# Replacements in a minibinder against a bacterial polyketide cyclase/dehydrase

The target was a bacterial polyketide cyclase/dehydrase.

Target sequence: MATIYRDIEIDCSLDKAWDQLRDFGNAARLFAGVLVDCQEASGERTVTFNNGYVVQEQLVSLDEEKCRLAYTVVNGDFAHHSASMQMLPSAGGVKFVWISDFLPHEATQRVEPLVEAGCQAIKRFLESL

Starting binder sequence: QTEQEVLRELQQEVAEPRVARVRERRQSGRPPTEAERQQDAQARARIRREQRARLQALREQQAQQ

The predicted pose of the binder on its target:
């Protein structure tokens, strides 16, 4: 089972960071430079990466108290996929935590660079507000 | 053949025209027309069908090895 864990410190208040993250359809703004498009309806988003790859994701859980959302890739390339994004309080800002669990293990080559680039993209976006 | 190679071929053969249109529209700042939205929805659906087909074929090939 492959798991990708990344966290980063972001100079942004928790309320502002969560307000941006909790909007499931906001992905193309949050992850500008990695995603070029996001179409969301009824808890399902269809995102397009810069290389044209199209992924459909279903919201699984939105936890306002923990500032955490969980989602899964549906109709996709995984035998199993579960991911979460969470904003945690940190000195001077927030810690953004992204966890992605999936099968097959071979998908790591595709997913790991995207998670790393996504972390940098959301940091740039939130710090620009 | 790897997943990365399959996706690169898909980008070159199928997805590039849509990606180019999306980037151009983002630079322009104007909202899309209804016709442009419908064209894009059809392009997204086509790309997803091609993705699924090519990635499924890759997995079947790998399972035979």

Every structure and binding outcome described here came from computation rather than measurement.

## Round 1: R26→P

With R26→P, computed binding went down sharply from that of the starting design, which remained the parent. R26, in the binder's first helix, had rested against target V36, and the variant could not be placed reliably. Proline lacks a backbone NH, so it may have distorted the helix as well as removing that contact.

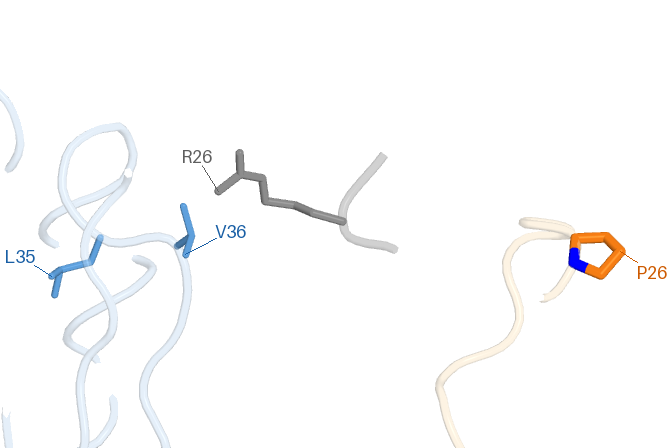
R26→P overlaid on the parent's pose, with the old side chain in gray, the new one in orange and target L35 and V36 in blue. These views use one predicted model apiece and draw its polar contacts as dashes; only those that persist from model to model count as bonds in the text.

## Round 2: Q51→A

Q51→A sent computed binding far down. In the second helix, Q51 had lain against target Y53 and V54 and hydrogen-bonded to the V54 backbone. A methyl group offers neither that reach nor that bond, which probably explains why no dependable binding mode emerged.

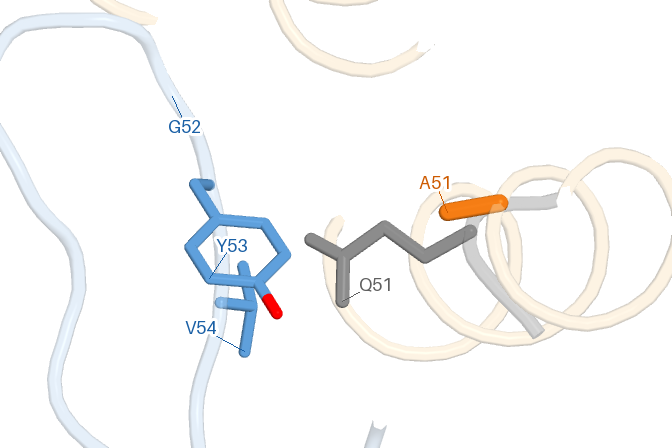
Q51→A overlaid on the parent's pose, beside target G52, Y53 and V54.

## Round 3: V19→E

After V19→E, computed binding dropped steeply. This first-helix valine had only grazed target N50, N51 and G52, yet the variant's placement was uncertain. A carboxylate so near that stretch may have lost water without finding a partner.

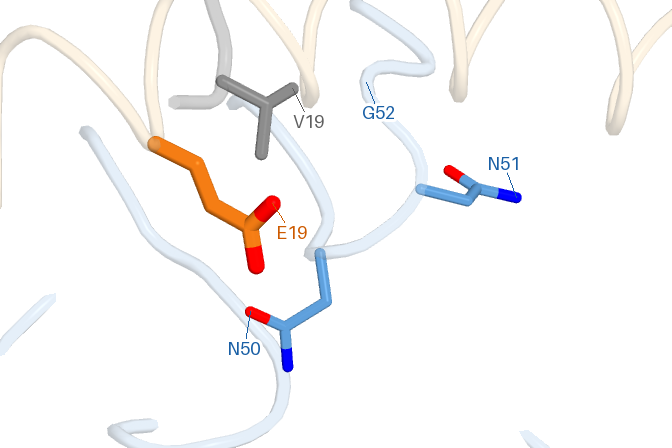
V19→E overlaid on the parent's pose, near target N50, N51 and G52.

## Round 4: Q51→I

The replacement Q51→I lowered computed binding greatly, and no reliable complex was predicted. Isoleucine offered nonpolar bulk for target Y53 and V54, but its side chain could not hydrogen-bond to the V54 backbone. Together with the alanine result, this suggested a need for glutamine's amide.

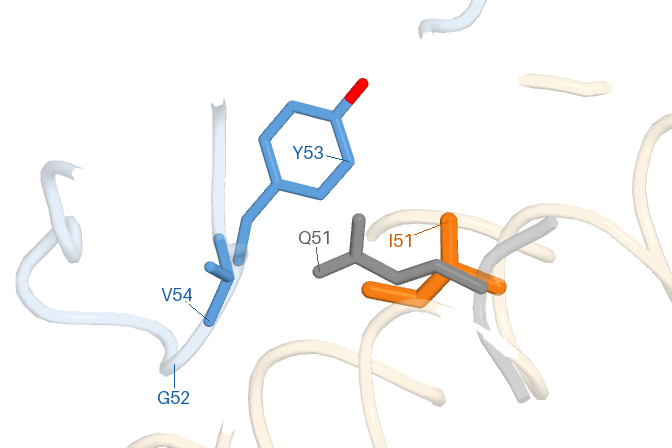
Q51→I overlaid on the parent's pose, with target G52, Y53 and V54.

## Round 5: R26→I

With R26→I, computed binding went down. Isoleucine might seem a natural partner for target V36, which the arginine had contacted, but the variant's position was poorly defined. Arginine's length or polar tip may have mattered more than hydrophobicity.

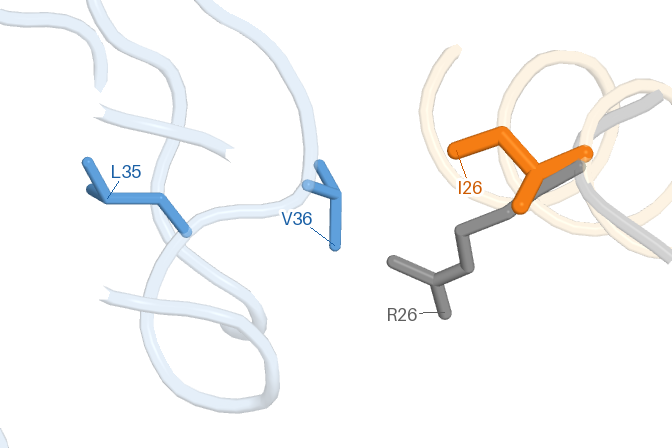
R26→I beside target L35 and V36.

## Round 6: R44→V

R44→V raised computed binding, and the variant became the parent. From the second helix, R44 had made only marginal contact with target D37, Q39 and T46. Valine lightly brushed target T46 and V54, while binder D40 gained a hydrogen bond to target Q39. The benefit may therefore have been indirect, with the smaller side chain leaving room for D40 to reach its partner.

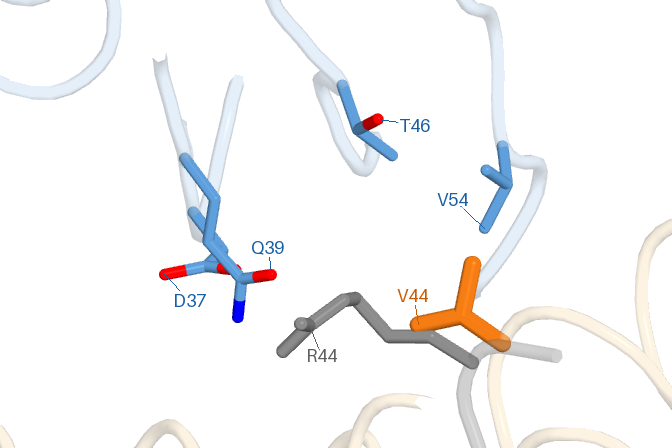
R44→V with target D37, Q39, T46 and V54.

## Round 7: R26→E

On introducing R26→E, computed binding fell far below that of the new parent. There, R26 had skimmed target V36 and D37. The variant had no dependable binding mode, possibly because a negative charge had replaced a positive one near the acidic target D37.

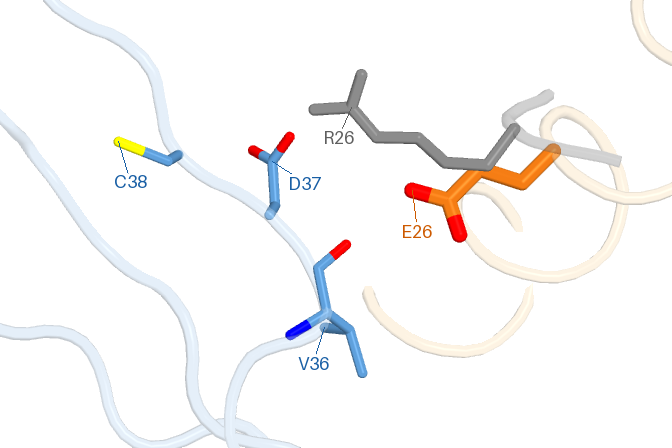
R26→E near target V36, D37 and C38.

## Round 8: L7→K/D40→A

The pair L7→K/D40→A brought computed binding down sharply and left the complex uncertain. Lysine put a charge where first-helix L7 had met the ring of target Y53. Alanine removed binder D40's like charge near target D37, but also the group that bonded to target Q39. Either replacement could have caused the loss.

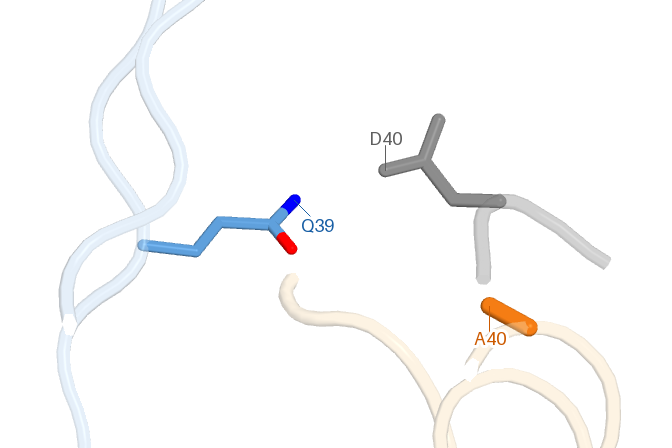
D40→A overlaid on the parent's pose, beside target Q39.

## Round 9: R26→K/D40→S

With R26→K/D40→S, computed binding went down by a wide margin. Lysine preserved the positive charge that had lain near target V36 and D37, and serine removed a likely repulsion from D37, yet no trustworthy placement resulted. Serine may have been too short to reach target Q39, or lysine a poor substitute for arginine's broad tip. The two effects were not separated.

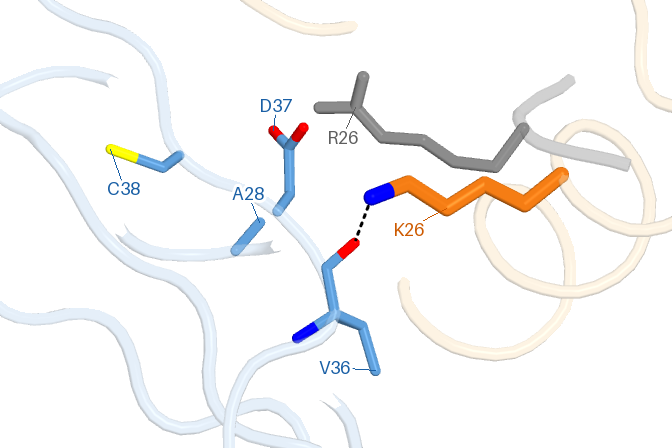
R26→K with target A28, V36, D37 and C38.

## Round 10: I47→L

I47→L caused a large fall in computed binding. The second-helix isoleucine had sat against target V54, whereas the leucine variant could not be positioned with confidence. Because the two residues share their size and nonpolar character, the fit probably depended on where the side chain branched.

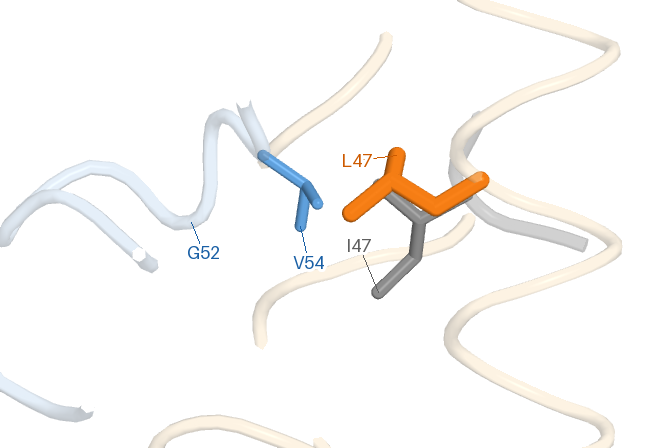
I47→L beside target G52 and V54.

## Round 11: Q11→T/V22→L

With Q11→T/V22→L, computed binding went up, and both first-helix replacements were carried forward. Threonine kept glutamine's contact with target N51 and added a hydrogen bond to that residue's backbone. At binder position 22, valine had leaned on target V36, while the longer leucine reached target D37 and T48. Both changes plausibly improved the fit, but neither was tested alone.

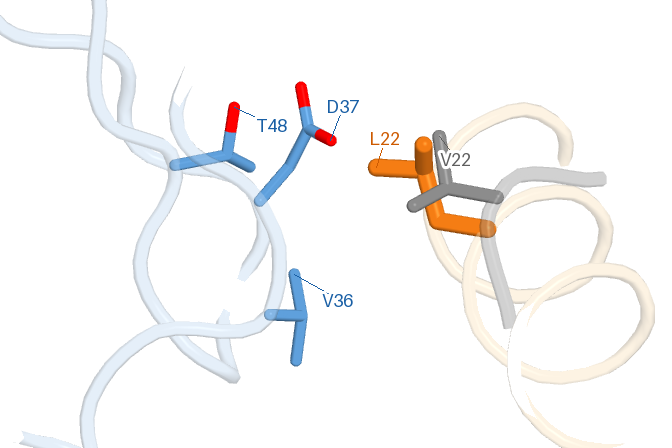
V22→L with target V36, D37 and T48.

## Round 12: T11→N/R26→F

T11→N/R26→F lowered computed binding. Asparagine still touched target N51 but lost the backbone hydrogen bond. In the parent, R26 had rested on target V36 and bonded to its backbone, whereas phenylalanine only grazed target A28, A32 and V36. A new hydrogen bond from binder Q4 to the backbone of target Q109 apparently did not make up for these losses.

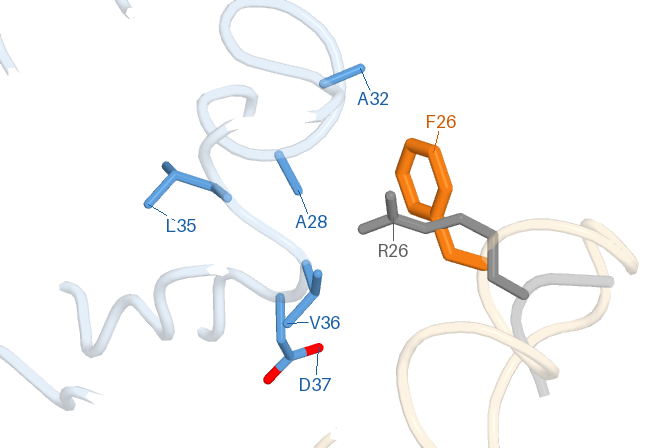
R26→F among target A28, A32, L35, V36 and D37.

## Round 13: Q12→E

Q12→E left computed binding essentially unchanged, and the parent was kept. Neither residue made a consistent target contact from this first-helix position, which probably explains why the added charge was tolerated.

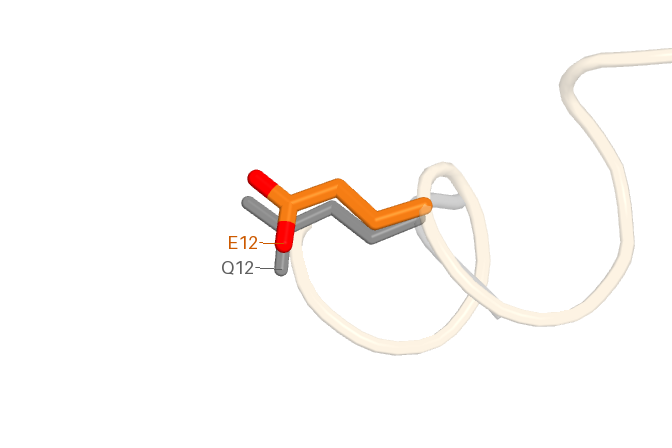
Q12→E, with no target residue close enough to be drawn.

## Round 14: E3→L

After E3→L, computed binding rose, and this variant became the parent. Near the start of the first helix, E3 had lain against target R110 and formed a salt bridge with it. Leucine kept the contact without the charge pairing. An exposed salt bridge often contributes little because water competes for both partners, so a nonpolar contact with arginine's carbon chain may have been worth more.

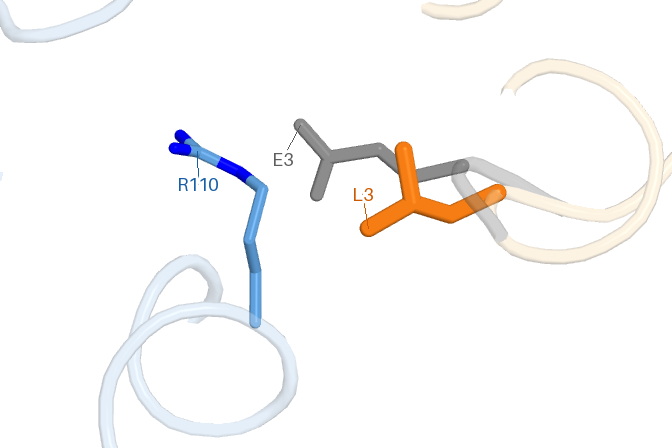
E3→L beside target R110.

## Round 15: R18→I

R18→I drove computed binding steeply down. From the first helix, R18 had formed a salt bridge with target D37 and a hydrogen bond with target T48. Isoleucine could supply neither, and the variant had no reliable placement. Unlike the charge at binder position 3, this one appeared to anchor the interface.

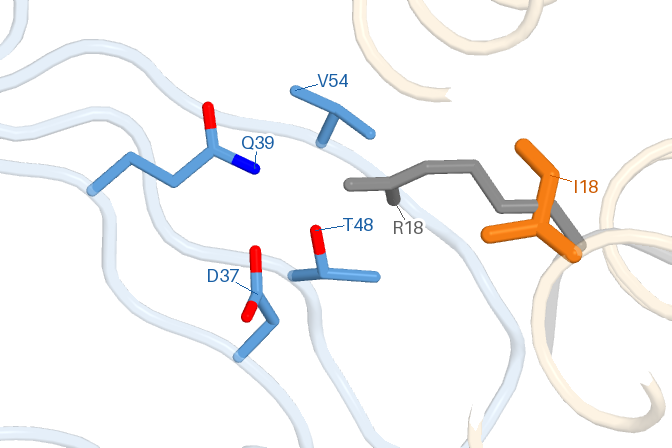
R18→I overlaid on the parent's pose, with target D37, Q39, T48 and V54.

## Round 16: L22→P/R26→L

With L22→P/R26→L, computed binding fell heavily, and the bound arrangement became uncertain. Binder L22 had covered target V36, D37 and T48, and binder R26 had bonded to the V36 backbone. Proline may have disrupted the first helix, and a leucine side chain could not make arginine's bond, so both could have contributed.

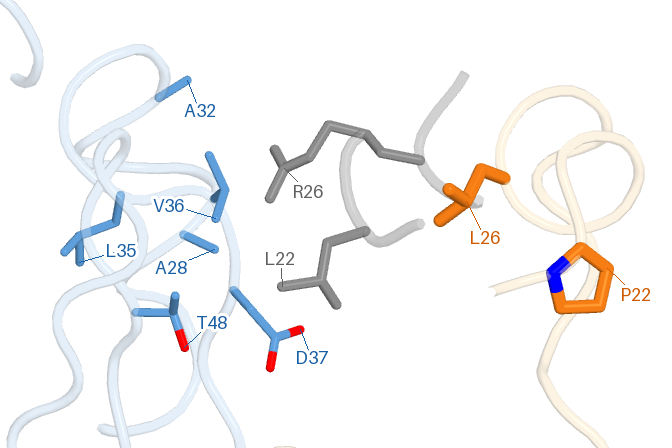
L22→P/R26→L overlaid on the parent's pose, with target A28, A32, L35, V36, D37 and T48.

## Round 17: Q51→A

Q51→A, now made in the current parent, again took computed binding far down. Glutamine had still contacted target Y53 and V54 and bonded to the V54 backbone, and without it no dependable complex was predicted. The gains elsewhere had evidently not made it dispensable.

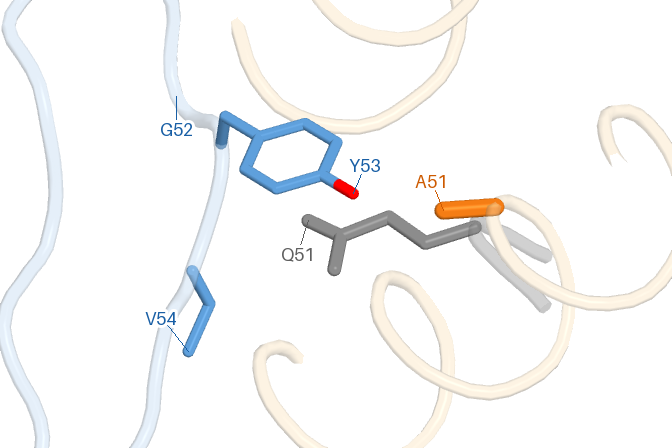
Q51→A overlaid on the parent's pose, near target G52, Y53 and V54.

## The design carrying E3→L/Q11→T/V22→L/R44→V

The best design was the parent established in round 14. Its computed binding was far above that of the start, and its interface was predicted with confidence.

Final binder sequence: QTLQEVLRELTQEVAEPRVARLRERRQSGRPPTEAERQQDAQAVARIRREQRARLQALREQQAQQ

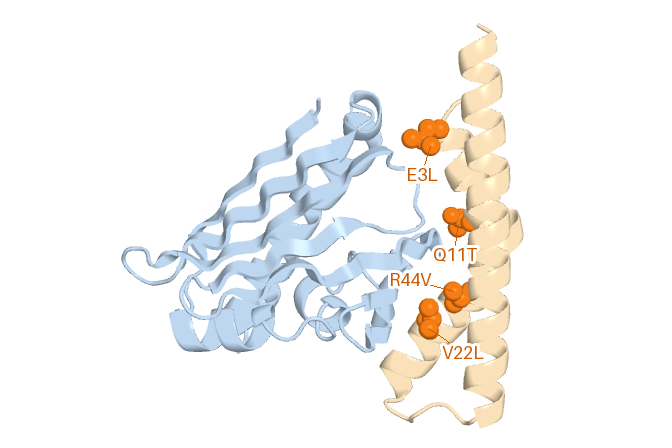
The whole final complex, with the target in pale blue, the binder in pale orange and side chains that differ from the start as orange spheres.

## What the predictions favored

The predictions favored polar anchors on both binder helices: arginine at 18 for target D37 and T48, arginine at 26 for the backbone of target V36, and glutamine at 51 for target Y53 and V54. Every variant that replaced one of these lowered computed binding.

Around the anchors, well-fitting nonpolar side chains were preferred, namely leucine at binder position 3 against target R110, isoleucine rather than leucine at 47 against target V54, and a compact valine rather than arginine at 44. Threonine at 11, bonded to target N51, and leucine at 22, over target V36, D37 and T48, were favored as a pair. Binder L7 on target Y53 and binder D40 at target Q39 were retained, although neither was tested alone.

The predictions argued against proline within the first helix, glutamate at binder positions 19 or 26, and nonpolar replacements for side chains that hydrogen-bonded to the target's backbone.